The target is a DUF2255 family protein from the Terrabacteria group of bacteria, and the sequence used here may be a single domain of it. The binder is a nanobody (VHH) of 117 residues.

Target sequence: MGAWTEDELRRIDGVQELAIAPVRRNGELRRATPIWVVRVDDDLYVRAAYGANKGWHGVARSSHQAQIRAGGVQKDVAIEDADAAVNDAVDAAYRTKYGHYASIVDSINDAEHRTTTLRLVP

Starting nanobody: QVQLQESGGGLVEAGGSLRLSCLGSGLISSLLATGWFRQAPGKEREFVASIDRSTGTTNYADSVKGRFTISRDNAKNTVYLQMSSLKPEDTAVYYCAGITSGFSYVWGQGTQVTVSS

The predicted pose of the binder on its target:
């Protein structure tokens, strides 16, 4: 698995949304969906609003592959379930990046949404 | 689906005022919050202000606190940004944004605000 460059991390973290297009079982890309994205150290994480295994999240977890587009970066990535140990750091990253929406961030950081956390691997 | 349309931008002298409007159409009751972002040339889009749909709680970027006021008129499906004491650094394209229950944004097309010195 590759590593994100510092320039890629800065560009992706610097924009409000990441467009994710998971690879379907037949090899075609699903329609890209704009989602929130956060950076923790040298990794990127996303969570699903509608719960685990629905929509883009279900396809991404099933195929383990997606194309992403954010901040001028377009890249094919592997999709991994995040280790539960990163949840506190991911919560803090959402609070930092999107904290103007306190009640909404409370929701994306709740126990249900924590279980949806995926790591994007270049 | 939800559509947002901004209006009210223009050219104004420093120290002046403008009111931006964001008209919502479609399923606007599905939005968790509505707010304003802005983007100056060569910069990333930055948060300006928001209003929570359920509680009416407002938030502002530090750079605009005390000068800008966000408000809403639910009967007209409109969110306003009253801008006063405008500075040249407020020059940007201003975007209305709705936060969906999908934790993503619906964006308007943007309205240009230009503050001359």
């Amino acid at each position: 698995m590759g590593a994100w460059t510092e320039d890629e991390l800065r560009r992706i973290d610097g924009v409000q949304e990441l467009a994710i297009a998971p690879v379907r079982r037949n090899g075609e890309l699903r329609r890209a969906t704009p989602i929130w994205v956060v950076r923790v150290d040298d990794d990127l994480y996303v969570r699903a609003a509608y719960g685990a295994n629905k929509g883009w999240h279900g396809v991404a977890r099933s195929s383990h592959q997606a194309q992403i587009r954010a901040g001028g970066v377009q890249k094919d990535v592997a999709i991994e379930d995040a280790d539960a140990a990163v949840n506190d750091a991911v919560d803090a990253a959402y609070r930092t990046k999107y904290g103007h929406y306190a009640s909404i961030v409370d929701s994306i950081n709740d126990a249900e949404h924590r279980t949806t956390t995926l790591r994007l691997v270049p | 689906q939800v559509q947002l349309q901004e209006s009210g931008g223009g050219l104004v002298e420093a120290g002046g005022s403008l009111r931006l409007s964001c008209l919502g159409s479609g399923l606007i009751s599905s939005l968790l919050a509505t707010g304003w972002f802005r983007q100056a040339p060569g910069k990333e889009r930055e948060f300006v202000a928001s209003i929570d749909r359920s509680t009416g709680t407002t938030n502002y970027a530090d750079s605009v606190k005390g000068r800008f006021t966000i408000s809403r008129d639910n009967a007209k499906n409109t969110v306003y940004l009253q801008m006063s004491s405008l500075k040249p650094e407020d020059t940007a394209v201003y975007y209305c944004a709705g936060i969906t229950s999908g934790f993503s944004y619906v964006w308007g097309q943007g309205t240009q605000v230009t503050v001359s010195s």

The site combines target loop residues (Gln16, Glu17, Trp36, Ala49, Tyr50, Tyr98, His100, Tyr101), helical residues (including Ser103, Ile104, Ile108 and His113) and the strand residues Thr33 and Pro34. Numbering runs sequentially along each chain and follows no antibody scheme. All structures and changes in binding are computed, not measured. Each round edits the current lead, the best design up to that point.

## Round 1: L32I

Predicted binding to the target drops with L32I. In the starting design, Leu32 of the binder's CDR1 rests against target Ile104. With isoleucine, the model cannot place the binder reliably, so there are no new contacts to compare. The residues are equally large and both hydrophobic, which suggests that branching next to the backbone fits poorly here. The starting design remains the lead.

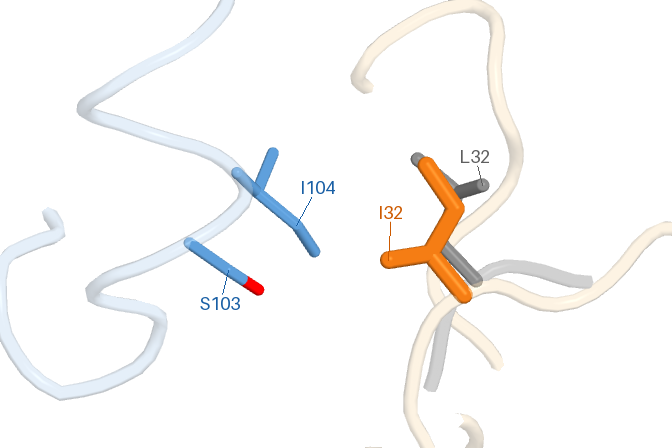
L32I near target Ser103 and Ile104, with the old side chain in gray, the new one in orange and target residues in blue. These views use one predicted model apiece and draw its polar contacts as dashes; only those that persist from model to model count as bonds in the text.

## Round 2: Y105F

Per the model, Y105F probably enhances recognition of the target by a large margin. The binder's CDR3 Tyr105 lies against target Gln16, Glu17, Trp36 and Tyr101. Phenylalanine keeps this packing and the backbone hydrogen bond to Glu17, but gives up the hydrogen bond to Gln16. Elsewhere, binder Ala33 reaches target Tyr101, while binder Phe103 leaves target His113.

A plausible reading is that the ring does the useful work, and that the hydroxyl costs more to accommodate in this partly aromatic patch than its hydrogen bond repays. Y105F is carried forward.

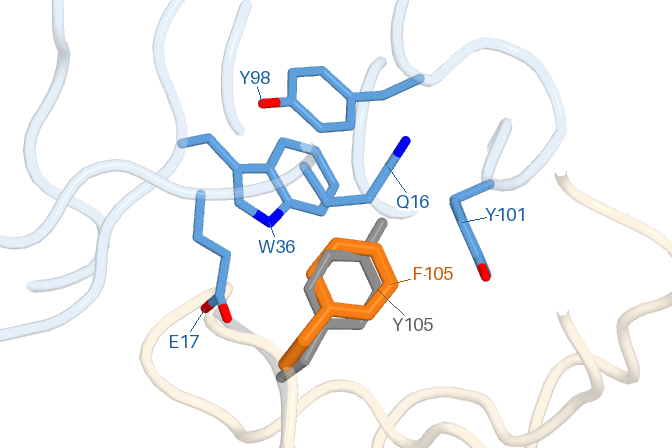
Y105F among target Gln16, Glu17, Trp36, Tyr98 and Tyr101.

## Round 3: A33V

The A33V variant, modelled in complex with the target, is seemingly a weaker binder. Ala33 in CDR1 touches target Tyr101, and valine extends the contact to target Ile104. However, the binder's framework Trp107 comes away from target Gln16. The extra bulk may shift how the nanobody sits, and the edit is not kept.

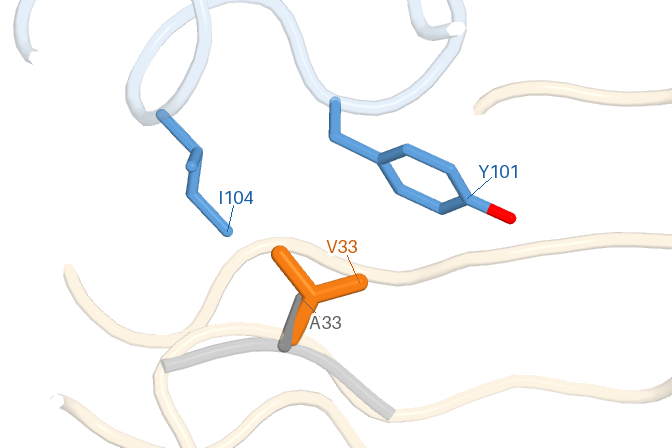
A33V beside target Tyr101 and Ile104.

## Round 4: S50R/I99T/F105L

With S50R/I99T/F105L, predicted binding falls sharply. In the current lead, CDR2 Ser50 hydrogen-bonds to the backbone of target His100 and touches target Tyr101. CDR3 Ile99 sits against target Trp36, Tyr101 and Ile104, with binder Phe105 sharing the aromatic partners.

The variant yields no dependable complex. It puts a long, charged side chain in place of a small one and trims the hydrophobic center, but this round cannot apportion the loss. The lead is unchanged.

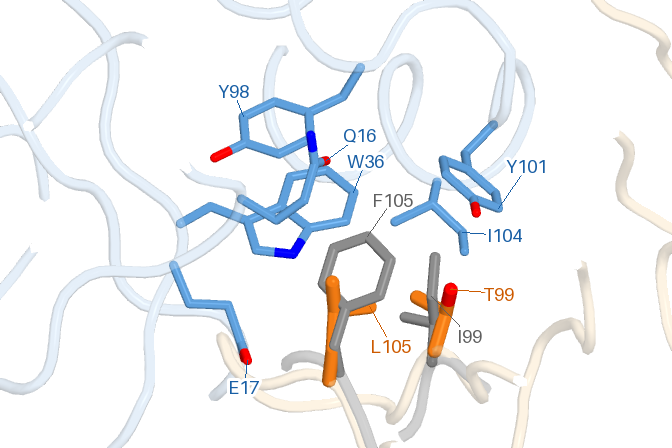
F105L and I99T, laid onto the earlier design's pose, near target Gln16, Glu17, Trp36, Tyr101 and Ile104.

## Round 5: D52S

According to the model, D52S probably impairs recognition. Asp52 in CDR2 forms a hydrogen bond with target Ser103, whereas serine makes no lasting contact with the target. A carboxylate is a good acceptor for a hydroxyl, and the shorter serine likely cannot span the gap. Asp52 stays.

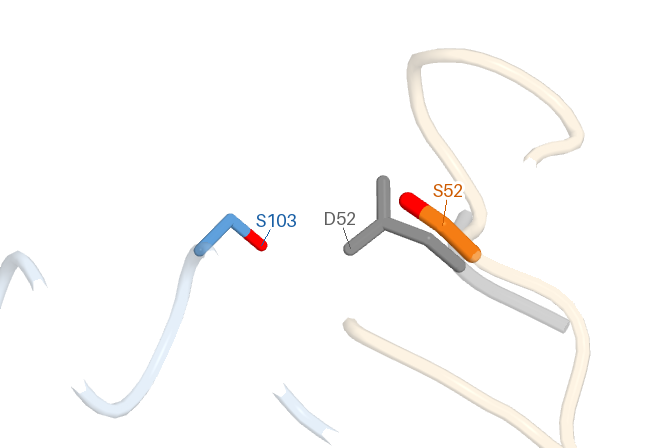
D52S next to target Ser103.

## Round 6: I99D/S101E/G102E

Modelled with the target, I99D/S101E/G102E appears to be a much weaker binder. These CDR3 edits replace Ile99, which lies against target Trp36, Tyr101 and Ile104, along with Ser101 and Gly102, which hydrogen-bond to target Tyr50 (the glycine through its backbone).

No trustworthy binding geometry emerges. Clustered negative charges would be costly to bury against this hydrophobic surface, and losing glycine may restrict the loop, although no single edit can be blamed. The variant is discarded.

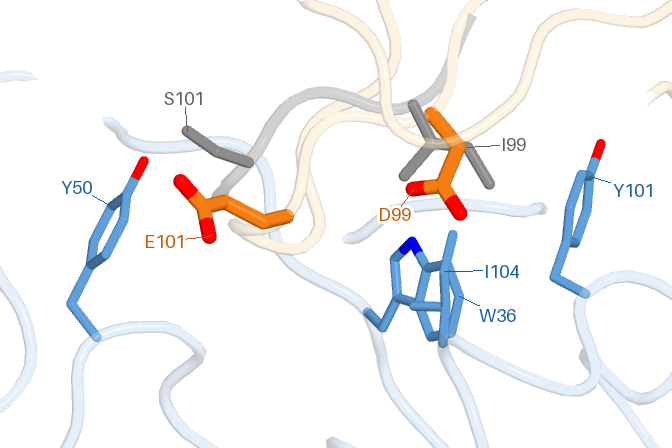
I99D and S101E, laid onto the earlier design's pose, with target Trp36, Tyr50, Tyr101 and Ile104.

## Round 7: S101Y

Given S101Y, computed binding declines. Binder Ser101 hydrogen-bonds to target Tyr50, and the new tyrosine leans against that residue instead. The added ring apparently does not make up for the polar contact, though its size or shape could also be responsible. The current lead stands.

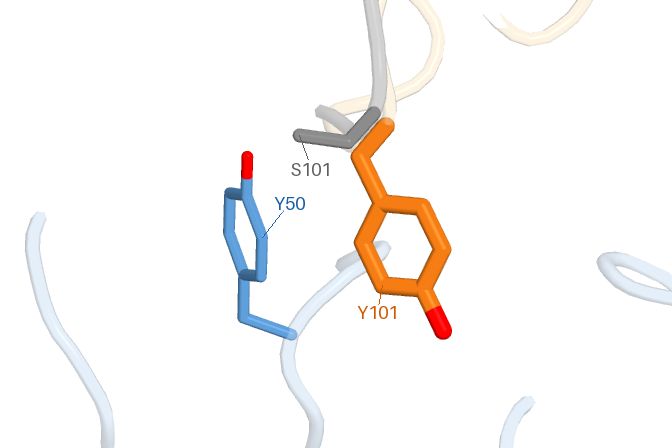
S101Y alongside target Tyr50.

## Round 8: T100N

The model indicates that T100N probably improves recognition. Neither threonine nor asparagine at this CDR3 position touches the target consistently. The visible change is at binder Ser104, which moves from simple contact with target Pro34 to a hydrogen bond with its backbone. The effect is therefore probably indirect, perhaps through the shape of the loop. T100N joins Y105F in the lead.

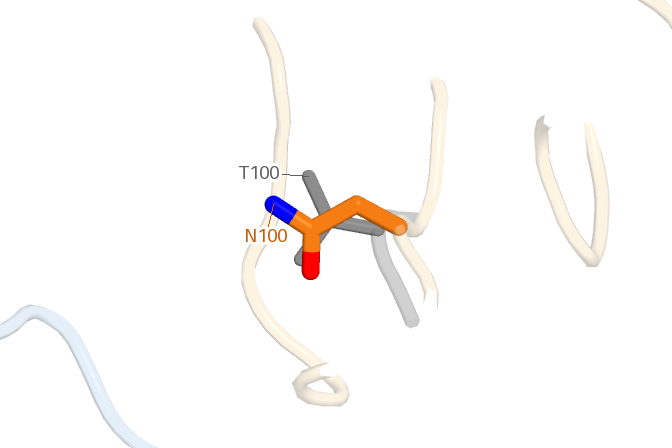
T100N, with no target residue close enough to be drawn.

## Round 9: S101V

In the modelled complex, the S101V variant seems to bind more weakly. Valine trades the hydrogen bond from binder Ser101 to target Tyr50 for nonpolar contact. Binder Ser104 also loses its new hydrogen bond to the target Pro34 backbone and merely rests against that residue. The branched valine may disturb the loop arrangement gained in round 8, and the edit is dropped.

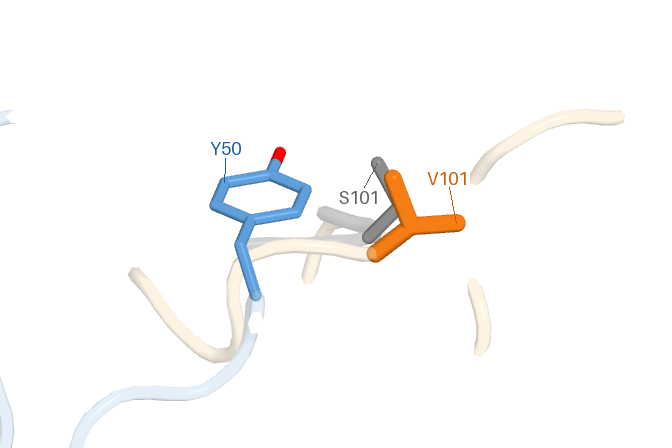
S101V against target Tyr50.

## Round 10: S104P

Predicted binding drops steeply with S104P. Ser104 in CDR3 hydrogen-bonds to the backbone of target Pro34, and the proline variant cannot be positioned on the target with any certainty. Proline has neither a hydroxyl nor a backbone NH to donate, and its ring constrains the chain. Either feature could unsettle this part of the loop. The lead keeps serine.

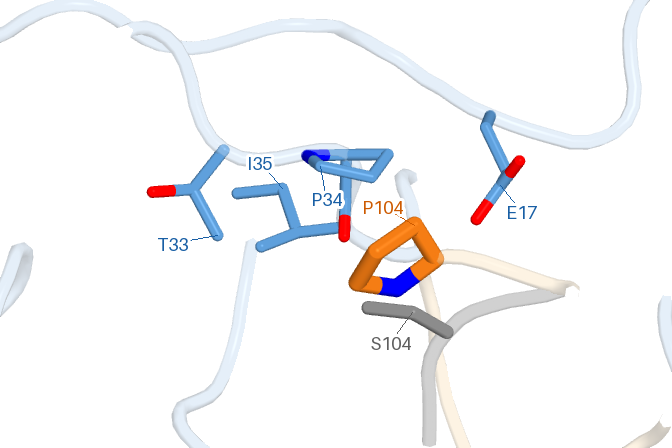
S104P, laid onto the earlier design's pose, near target Glu17, Thr33, Pro34 and Ile35.

## Round 11: S50D

Per the model, S50D probably impairs recognition severely. In the current lead, CDR2 Ser50 only grazes target His100 and Tyr101. Aspartate presses against Tyr101, and binder Ser104 gains a hydrogen bond to target Glu17.

These contacts alone do not explain the loss. One possibility is that a charge beside the aromatic ring is stripped of water without finding a partner. The edit is not adopted.

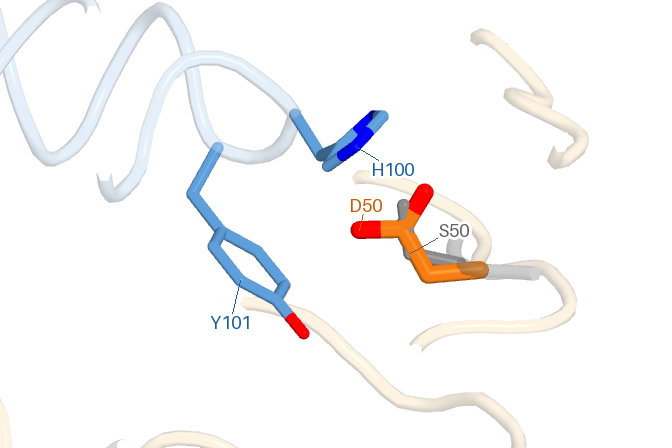
S50D facing target His100 and Tyr101.

## Round 12: S54Q/I99W/S104W

The modelled S54Q/I99W/S104W variant is seemingly a far weaker binder. In the lead, CDR2 Ser54 has no regular partner on the target, while CDR3 Ile99 meets target Trp36, Tyr101 and Ile104, and binder Ser104 bonds to the target Pro34 backbone. The model finds no convincing complex for the variant. The tryptophans may overcrowd the interface, but their effects cannot be separated from each other or from S54Q. None of the edits is retained.

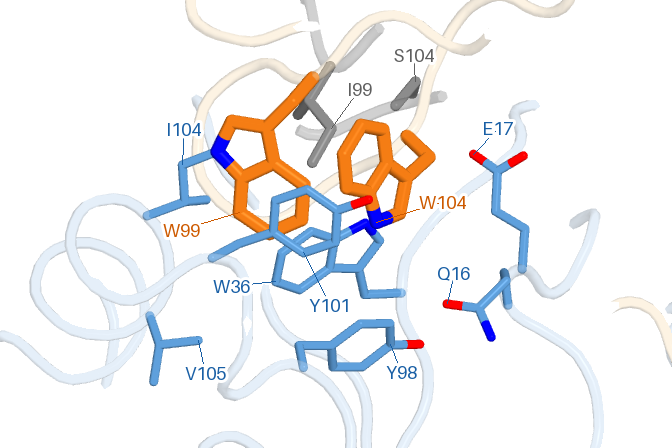
I99W and S104W, laid onto the earlier design's pose, near target Gln16, Glu17, Trp36, Tyr101 and Ile104.

## Round 13: F105L

With F105L alone, computed binding falls substantially. Leucine preserves the contacts of binder Phe105 with target Gln16 and Glu17, including the backbone hydrogen bond, but no longer reaches target Trp36 or Tyr101. Hydrophobicity is apparently not enough, and the position seems to need a ring that extends to these aromatic residues. This edit may also account for some of the loss in round 4. Phe105 stays.

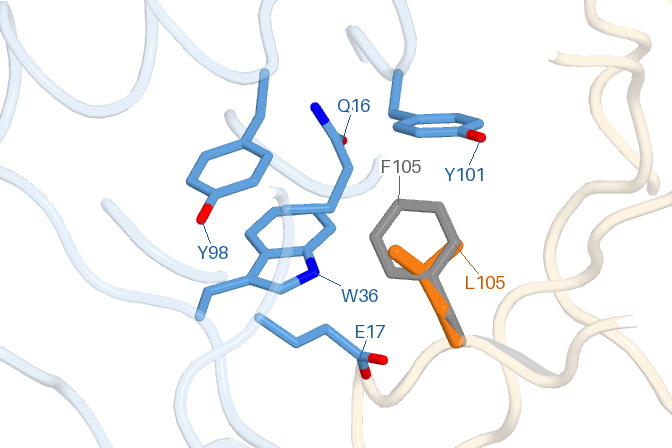
F105L among target Gln16, Glu17, Trp36, Tyr98 and Tyr101.

## Round 14: T57S/I99F/S104Q

The model suggests that T57S/I99F/S104Q greatly impairs recognition. CDR2 position 57 stays clear of stable target contact with either residue. Unlike isoleucine, binder Phe99 misses target Tyr101, though it still meets Trp36 and Ile104. Binder Gln104 only brushes target Thr33 and Pro34, without serine's hydrogen bond, and binder Phe103 loses its backbone hydrogen bond to target Trp36.

A ring at position 99 could be displacing CDR3, but the edit is not tested alone. The lead is unchanged.

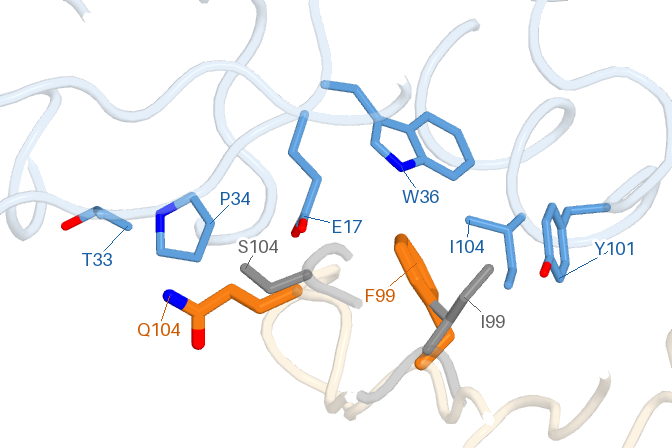
I99F and S104Q with target Thr33, Pro34, Trp36, Tyr101 and Ile104.

## Round 15: N59S/S101L/S104Q

The N59S/S101L/S104Q variant, modelled on the target, appears to be a stronger binder. In CDR2, Asn59 hydrogen-bonds to the backbone of target His100, whereas Ser59 bonds to the histidine itself and stays in close contact. In CDR3, Leu101 gives up serine's hydrogen bond to target Tyr50 and only skims Ala49 and Tyr50. Binder Gln104 keeps the hydrogen bond to the target Pro34 backbone and adds packing against the proline.

The gain cannot be assigned to one edit. It does indicate that the hydrogen bond from position 101 is dispensable in this setting, and that the effect of S104Q depends on the residues around it. All three edits are carried forward.

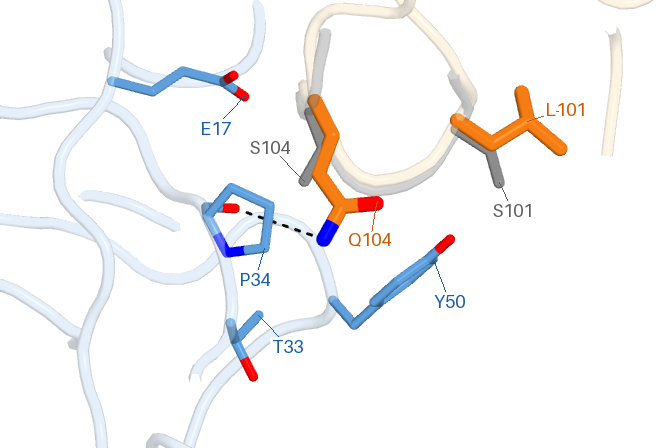
S104Q and S101L near target Glu17, Thr33, Pro34 and Tyr50.

## Round 16: L32V/A33F/F103W

Given L32V/A33F/F103W, predicted binding drops. In CDR1, Val32 keeps leucine's contact with target Ile104, and Phe33 reaches that residue as well as target Tyr101. In CDR3, Trp103 retains phenylalanine's backbone hydrogen bond to target Trp36 and its packing with Ala49, Ile104 and Ile108. It also spreads onto target Trp36, Arg47, Ala48 and His113.

Binder Gln104, however, loses its hydrogen bond to the target Pro34 backbone. As in round 3, added bulk may shift the fit, though the responsible edit is unknown. The variant is set aside.

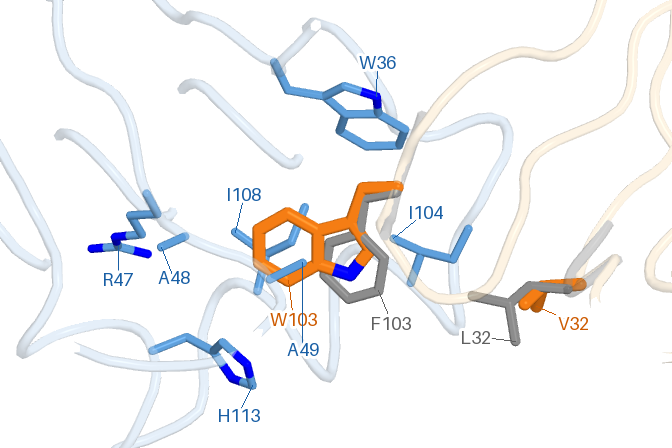
F103W and L32V with target Trp36, Arg47, Ala48, Ala49, Ile104, Ile108 and His113.

## The resulting design

The best design overall comes from round 15 and carries N59S/T100N/S101L/S104Q/Y105F. It is predicted to bind far better than the starting nanobody, and its interface is modelled with confidence.

Final sequence: QVQLQESGGGLVEAGGSLRLSCLGSGLISSLLATGWFRQAPGKEREFVASIDRSTGTTSYADSVKGRFTISRDNAKNTVYLQMSSLKPEDTAVYYCAGINLGFQFVWGQGTQVTVSS

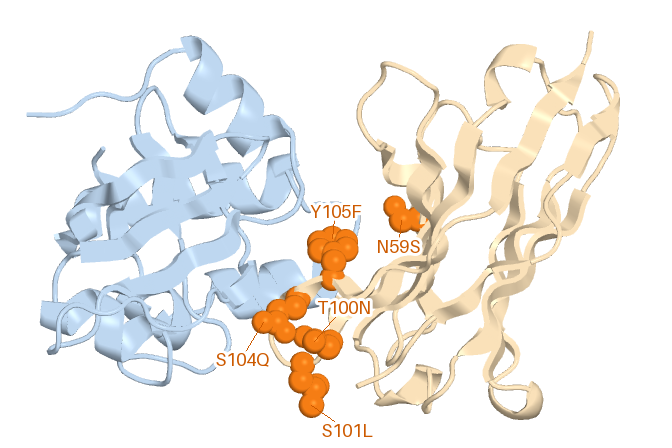
The whole final complex, with the target in pale blue, the binder in pale orange and side chains that differ from the start as orange spheres.

## What the target wants

The predictions favor a hydrophobic CDR3 fitted closely to target Trp36, Tyr101 and Ile104. The clearest preference is at binder position 105, where phenylalanine outperforms both tyrosine and leucine. Binder Ile99 and Phe103 complete this core, although their replacements are tested only in combinations, all unfavorable. Binder Leu32 and a small Ala33 support it from CDR1, while framework Phe37 and Trp107 meet target Gln16, and framework Phe47 meets target His100 and Tyr101.

Around the core, the favored design places hydrogen bonds from binder Asp52 to target Ser103, and from small, neutral Ser50 and Ser59 to target His100. The CDR3 backbone bonds to target Tyr50, Trp36 and Glu17. Binder position 104 suits a polar residue that can reach the target Pro34 backbone, and Asn100 seems to help indirectly. Position 101 depends on context, with tyrosine and valine disfavored singly but leucine accepted alongside N59S/S104Q.

The predictions argue against charge at binder position 50, proline at 104, a shorter side chain at 52 and extra bulk at 33, and more tentatively against acidic or oversized residues in the CDR3 core. On this surface, a variant that touches more of the target is often predicted to bind less well.